Q: What surface does this minibinder cover on the FidL-like membrane protein from Enterobacterales?

A: A largely hydrophobic face of strands, bordered by loops and a short helix. All structures and outcomes here are computed, with no binding measurements behind them.

Q: The target sequence is: MRYTKIWLILALNLMITGAALAWYFYTPPLSVACNGYLTFSDKRDSHDFTFDGEVIMQFHPNKTGYITLNGNVENAPNHWEVSRQEMFKWRHVEGELYEIVIQKVERFGHDAMPPGVFEKYVAGLTQGKKRLLAIERTPHDALVISNFYSPVLVCTE

The starting binder is: QPPPPIETFRVVYGGGAVIEQPVLAEDVDFLLERRKPPPPPPPDDDDDYLSFLDVLFLNPDDLD

Modelled complex:
Amino acid sequence: MRYTKIWLILALNLMITGAALAWYFYTPPLSVACNGYLTFSDKRDSHDFTFDGEVIMQFHPNKTGYITLNGNVENAPNHWEVSRQEMFKWRHVEGELYEIVIQKVERFGHDAMPPGVFEKYVAGLTQGKKRLLAIERTPHDALVISNFYSPVLVCTE
Amino acid sequence: QPPPPIETFRVVYGGGAVIEQPVLAEDVDFLLERRKPPPPPPPDDDDDYLSFLDVLFLNPDDLD
């Protein structure tokens, strides 16, 4: 009987299948930095909230990254300086889609915003929640980060 | 040589939350192709539903 030939064919198929699976599940590292400026305003009813400033998102190849907020918040009649960093882990989902999960929030020493106000108007429920982002480049080499509905951060580098 | 023209790219979300940022005018068409119609505003009893970072990372699951 040709047991040796049958074993060789089976072993070859297993090796091809294993190599294809390894190639398919390989996720290329991501190393980008997006530094942009934006204005967010929400003026519904009793909410008169505005953030104006710098938003930095950096993705490191080791599956970590951070979001830095540096700017000014108005919540009439109050004004505060915001300077915070939110650290996240990320994974590639498919194509240009990435998933992030916030791990930790740190305040810098000039951050003046009260915790209760920050949690209500800025942060929401940030820790442990999975969030999907698309990361693309424009034809003119700007970096675009989008949520499910639209581009939200456009930056160079 | 003159600097590239800059335009304000503006996105409106349900309930009137707005994100504005400066972008190159030549990138506006690219950005508009990625902008979907904004979701409907939340019900009145959910008018404080979305914070700044919730809008920035908005998912359909955030709009019950």

How do they meet?

A: The binder's second strand pairs with target T39 and S41, its first helix lies by T138 and H140, and its second helix fills a hydrophobic patch around F40, L69 and V122. The best design so far serves as the baseline. Substitutions are always in the binder, and the partners they touch belong to the target.

Q: Round 1 makes Y49→Q and L56→Q. Loop residue Y49 grazes R44, while L56, in the second helix, packs on V152. What happens?

A: Predicted binding is greatly reduced. The pose shifts, Q49 makes only glancing contacts, and Q56 trades V152 for Y149. A polar amide probably suits that hydrophobic spot poorly.

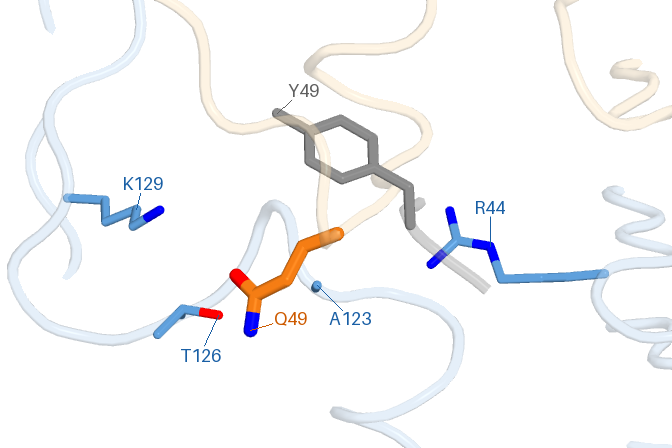
Y49→Q near target R44, T126 and K129, with the old side chain gray, the new one orange and target residues blue. Dashes in these pictures mark polar contacts in a single prediction; only those that persist from model to model count as bonds in the text.

Q: Round 2 tries R35→A and P60→Y, in loops resting on S150 and F148 respectively.

A: It comes out behind in the prediction. A35 only brushes the target, and Y60 finds no stable partner. Losing proline's rigidity and its packing on F148 may be the cost.

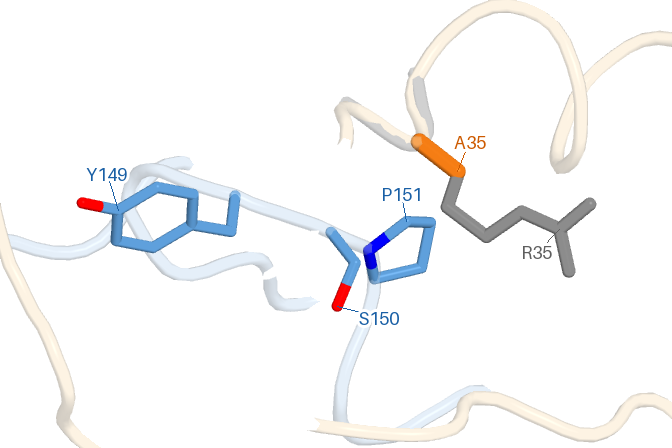
R35→A beside target Y149, S150 and P151.

Q: Round 3 combines Q21→L, R34→H, S51→M and L53→F. Strand residue Q21 hydrogen-bonds to the V152 and V154 backbone, R34 salt-bridges E136, S51 bonds to the V122 and G124 backbone, and L53 packs on L69, V122 and A123.

A: This design is far less likely to bind, by the model. The pose moves, those polar links vanish, and F53 leaves L69. The new side chains seem unable to replace the lost anchors, though no single culprit is identifiable.

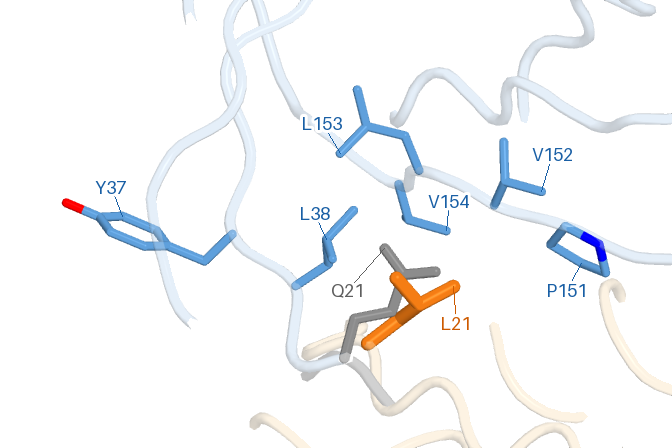
Q21→L among target L38, P151, V152 and V154.

Q: Round 4 has D27→E and N59→Q. In the first helix, D27 hydrogen-bonds to T138 and H140; loop residue N59 skims K130, L132 and their neighbours.

A: Predicted binding is improved, and this becomes the baseline. E27 keeps its bonds and also reaches A142. Q59 bonds to the K130 and L132 backbone and packs on R131. Each side chain gains one carbon, which plausibly supplies missing reach.

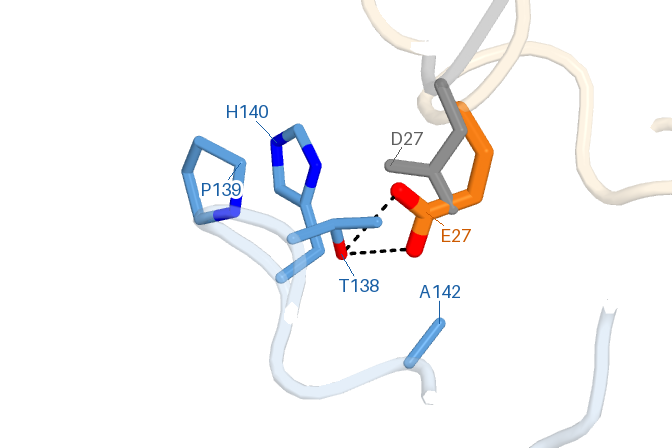
D27→E by target T138, H140 and A142.

Q: Round 5 brings F9→Y, R35→E, P39→L and L56→M. Strand residue F9 lies on P151, R35 on S150, loop residue P39 on Y149, and L56 on V152.

A: The design comes out ahead in the prediction, so all four carry forward. Y9 and L39 keep their partners, E35 scarcely touches the target, and M56 adds L38. Flexible methionine may fill that hydrophobic space better, but the credit cannot be divided.

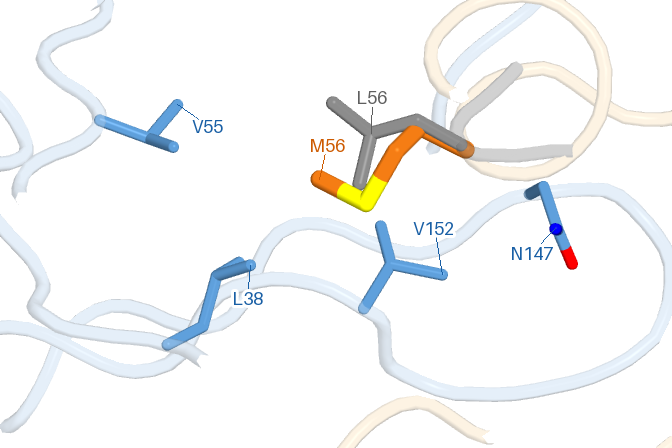
L56→M near target L38, N147 and V152.

Q: What about F30→L with F52→H in round 6? F30, in the first helix, covers E136, T138, P139 and V144. F52, in the second, nestles among L38, F40, F51, L69 and V122.

A: Predicted binding is reduced. L30 keeps only T138 and P139, while H52 touches F40, F49 and Y121 but loses the aliphatic partners. Smaller, more polar histidine is probably a poor filler for this pocket.

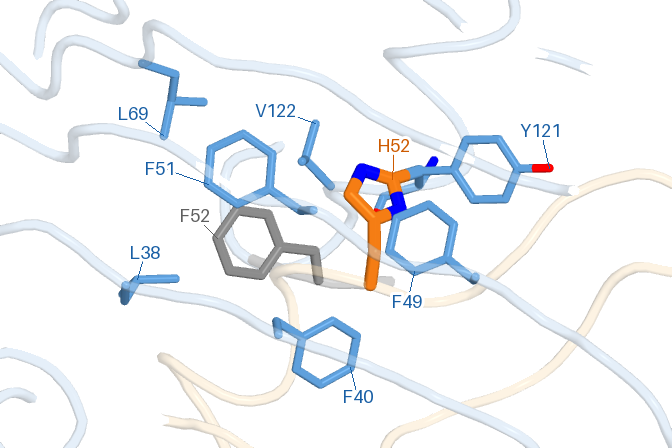
F52→H amid target L38, F40, F51, L69 and V122.

Q: Round 7 pairs L31→F with Q59→L. L31, in the first helix, packs on V144, P151 and V154, and Q59 bonds to the K130 and L132 backbone.

A: It falls far behind in the prediction. The model cannot place the binder reliably, so any explanation is tentative: phenylalanine may crowd its site, and leucine's side chain cannot hydrogen-bond.

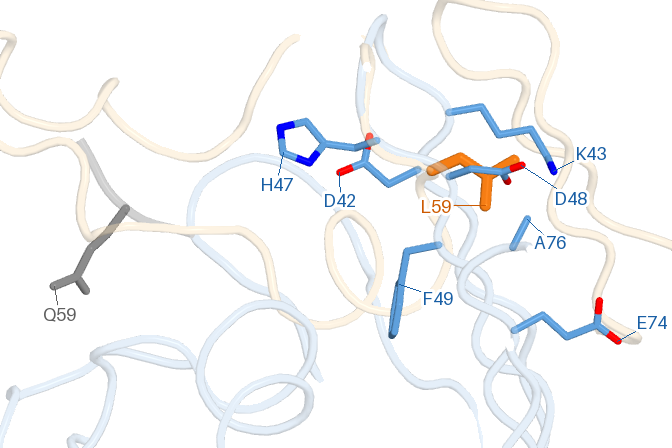
Q59→L, with the variant laid onto the earlier pose and target D42, K43, H47 and F49 drawn.

Q: In round 8, Y9→T and E26→M alter a ring lying on P151 and a first-helix residue against H140.

A: By the model, the binder is much less likely to bind. Its position is too uncertain to read contacts. Aromatic rings stack well on proline, so threonine may give up useful packing.

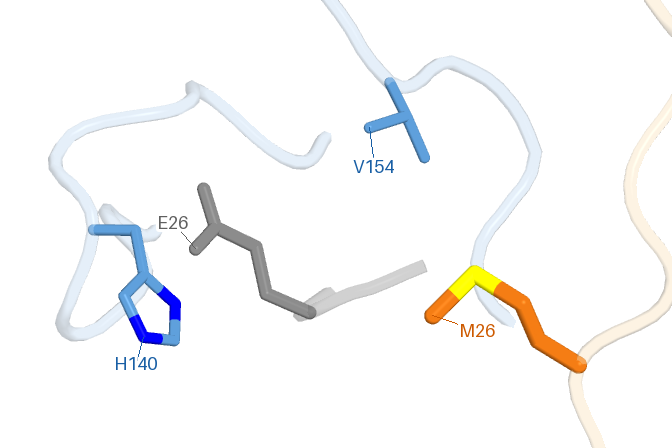
E26→M, with the variant laid onto the earlier pose, near target H140 and V154.

Q: Round 9 makes E35→A, V55→I, M56→L and Q59→N. E35 is barely in contact, V55 in the second helix packs on F40, M56 touches L38 and V152, and Q59 holds the K130 and L132 backbone.

A: The prediction puts it behind the baseline. A35 and I55 behave like their predecessors, but L56 loses L38 and N59 loses the hydrogen bonds. Shorter reach at those two positions is the likely reason.

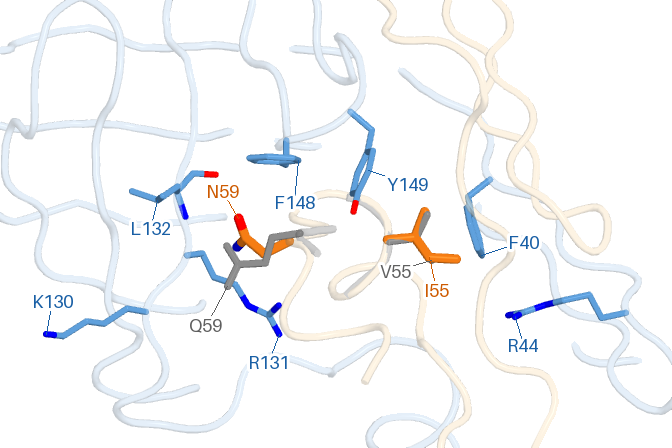
Q59→N and V55→I with target F40, K130, R131 and L132.

Q: Round 10 tests Q21→V and E27→T. Q21 packs on L38, L153 and V154 alongside its bonds to the target backbone, and E27 bonds to T138 and H140.

A: This one is less likely to bind, by the model. V21 retains only V154, and T27 hardly meets the target. These short, branched side chains apparently fail to span the gap.

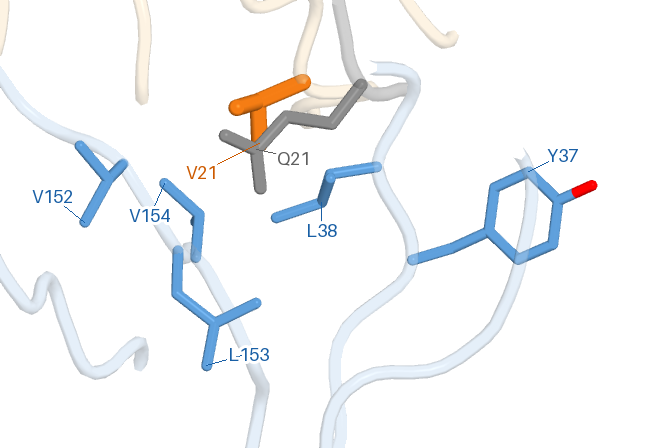
Q21→V beside target L38, V152 and V154.

Q: Round 11 has L58→V and Q59→N. Loop residue L58 pairs its backbone with F148 and packs on Y149, while Q59 bonds to K130 and L132.

A: Predicted binding drops sharply. V58 pairs with L132 instead, and N59 again makes no hydrogen bonds to the target. The loop seems to be pulled out of register.

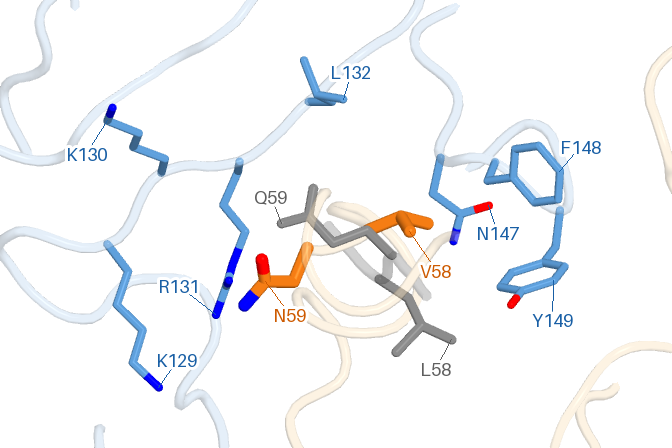
L58→V and Q59→N among target K130, L132, F148 and Y149.

Q: And round 12, with G15→N and Q21→Y? G15, in a loop, grazes R44, and Q21 bonds to the V152 and V154 backbone.

A: Predicted binding is essentially unchanged, and the baseline stays. N15 remains peripheral. Y21 packs on L38, V152 and V154 and bonds to the P151 backbone. Unlike leucine or valine, tyrosine offers both reach and a polar tip, which may let it stand in for glutamine.

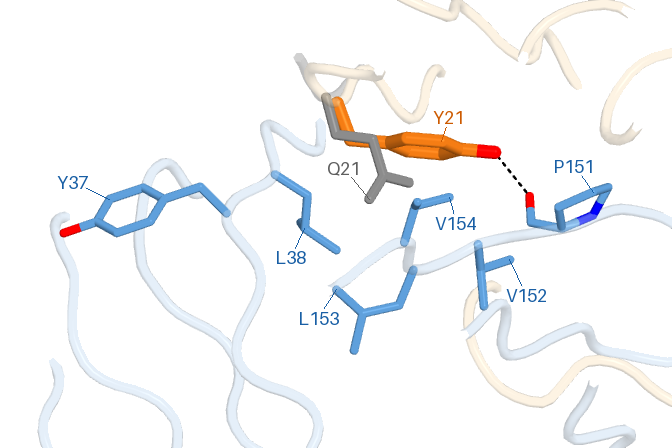
Q21→Y against target L38, P151, V152 and V154.

Q: Round 13 combines V18→M, S51→N, L53→Q and D54→Q. V18 pairs its backbone with S41, S51 bonds to the backbone from V122 to G124, L53 packs on L69 and V122, and D54 salt-bridges R131.

A: It trails far behind in the prediction. M18 keeps the strand pairing, but the pose shifts, N51 has no lasting contact, and Q53 and Q54 barely reach the target. The start of the second helix probably loses its hydrophobic and charged anchors together.

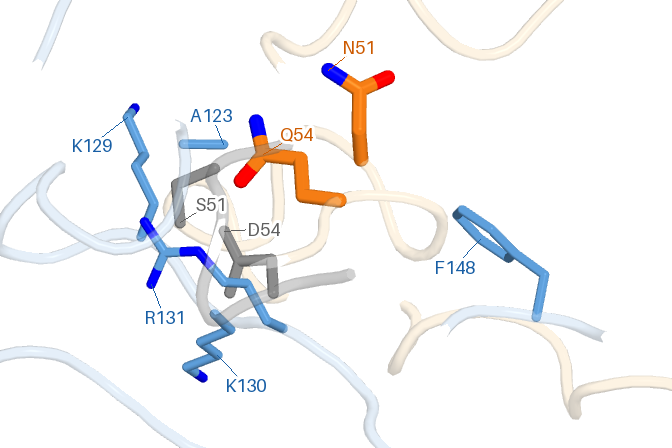
D54→Q and S51→N near target A123 and R131, with the old binder laid onto the new pose.

Q: Round 14 tries E27→L and D48→N. E27 bonds to and packs on T138 and H140, whereas loop residue D48 has no consistent partner.

A: The design is more likely to bind, by the model, and becomes the baseline. L27 packs on the same residues without hydrogen bonds, and N48 stays free. Packing may matter more than polarity at 27, or removing negative charge may help; the contacts do not settle it.

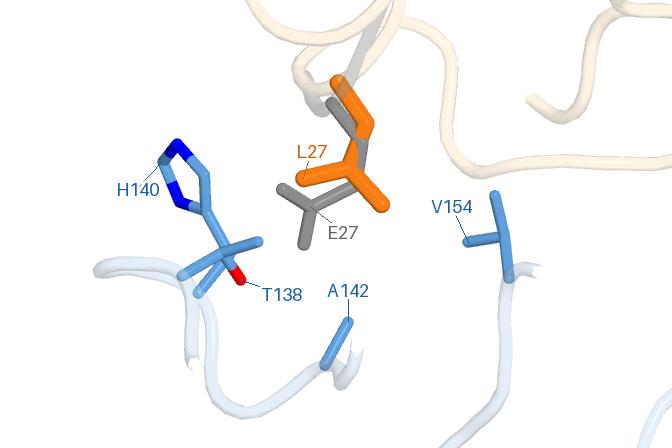
E27→L by target T138 and H140.

Q: Round 15 makes Y9→N and F52→I. Y9 rests on P151, and F52 packs on L38, F40, F49, F51 and V122.

A: Predicted binding is heavily reduced, and no trustworthy pose emerges. Both positions presumably favor a large aromatic ring, consistent with the earlier T9 and H52 designs.

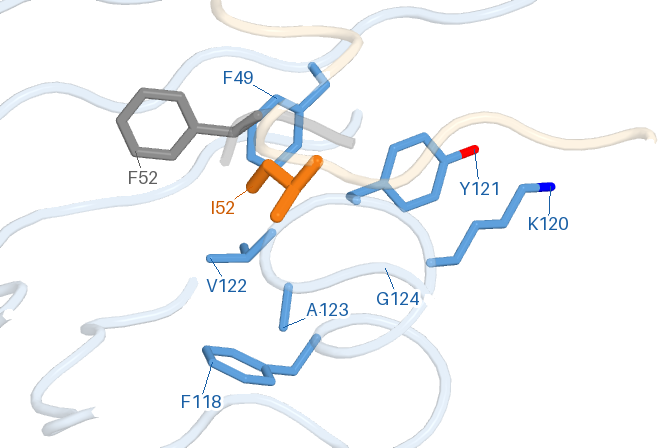
F52→I, with the variant laid onto the earlier pose, near target F49, Y121 and V122.

Q: Round 16 brings F30→L, E35→Q, L39→W and F57→A. F30 touches T138 and V144, E35 skims S150, and L39 lies on Y149. F57, in the second helix, sits among target M57, I67, I100, R131 and L133.

A: It comes out behind in the prediction. Q35 packs on S150 and W39 keeps Y149, but L30 loses V144 and A57 retains only R131. Emptying that hydrophobic pocket is the likeliest cost.

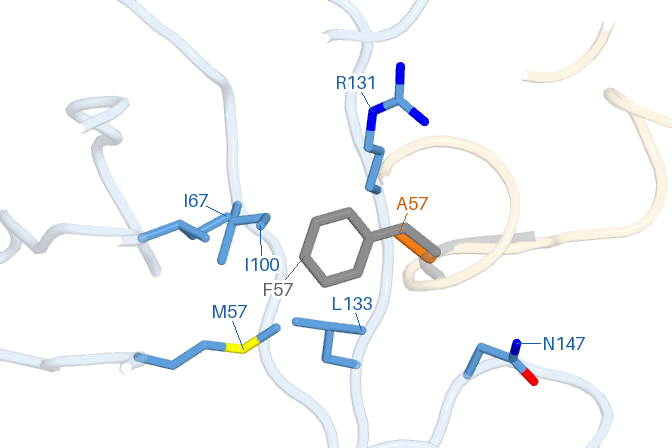
F57→A amid target M57, I67, I100, R131 and L133.

Q: Round 17 pairs K36→P with Q59→N. Loop residue K36 makes a backbone bond to Y149 and packs on it, and Q59 bonds to K130 and L132.

A: The model makes binding far less likely. P36 touches S150 instead, and N59 loses the hydrogen bonds once more. Proline has no backbone NH and restricts the chain, which may explain the broken pairing.

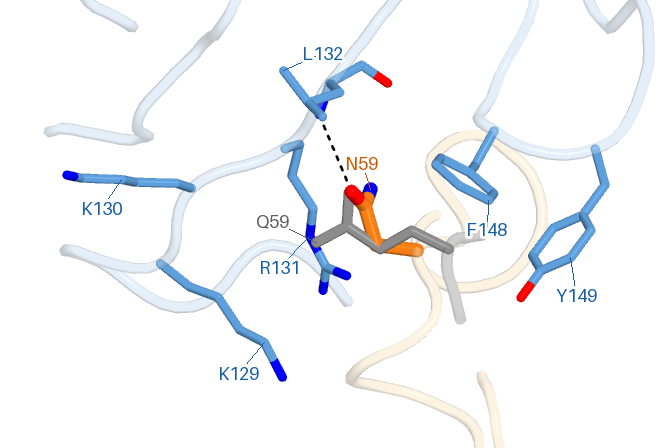
Q59→N beside target K130, L132 and F148.

Q: Round 18 has L27→V and F30→Y. L27 packs on T138 and H140, and F30 on T138 and V144.

A: Predicted binding is much reduced. V27 trades T138 for A142, while Y30 bonds to E136 but leaves V144. Binder Q21 and L31 also lose their packing on V154, suggesting a less snug first helix.

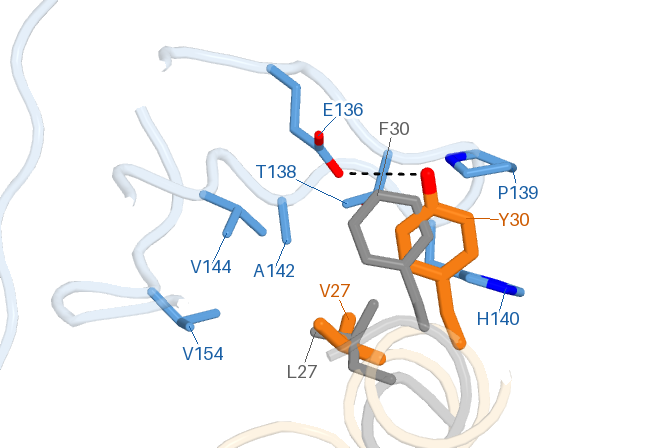
F30→Y and L27→V with target E136, T138, H140 and V144.

Q: Which design is best overall?

A: The round 14 design, far ahead of the start in the prediction and with a confidently modelled interface. It carries F9→Y, D27→L, R35→E, P39→L, D48→N, L56→M and N59→Q.

Its sequence is: QPPPPIETYRVVYGGGAVIEQPVLAELVDFLLEREKPPLPPPPDDDDNYLSFLDVMFLQPDDLD

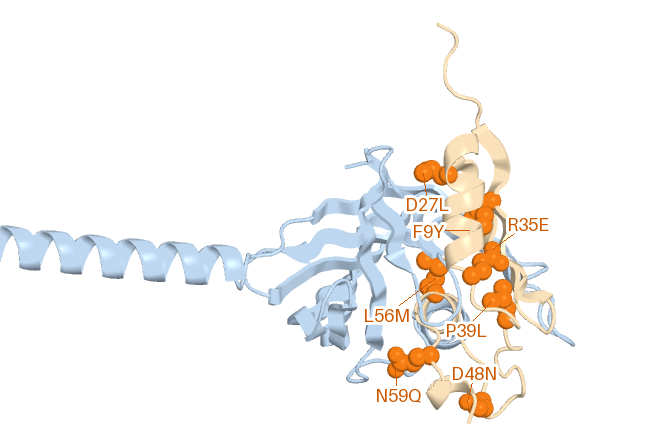
The final complex, with the target pale blue, the binder pale orange and side chains that differ from the start as orange spheres.

Q: So what does this target want from a binder?

A: The predictions favor a hydrophobic second helix, with binder F52, L53, M56 and F57 filling the target's pockets, steadied by binder S51 and the D54 salt bridge to target R131. Elsewhere on the binder, they favor an aromatic ring at 9, glutamine or tyrosine at 21, leucine or glutamate at 27, F30, L31 and R34 along the first helix, and glutamine at 59 to reach the target backbone. Backbone pairing through binder 18, 20, 36 and 58 is worth preserving.

They disfavor small or polar replacements in the hydrophobic core, short branched side chains at 21 and 27, proline at 36, and asparagine or leucine at 59. Because substitutions always come in groups here, each single-position preference remains an inference.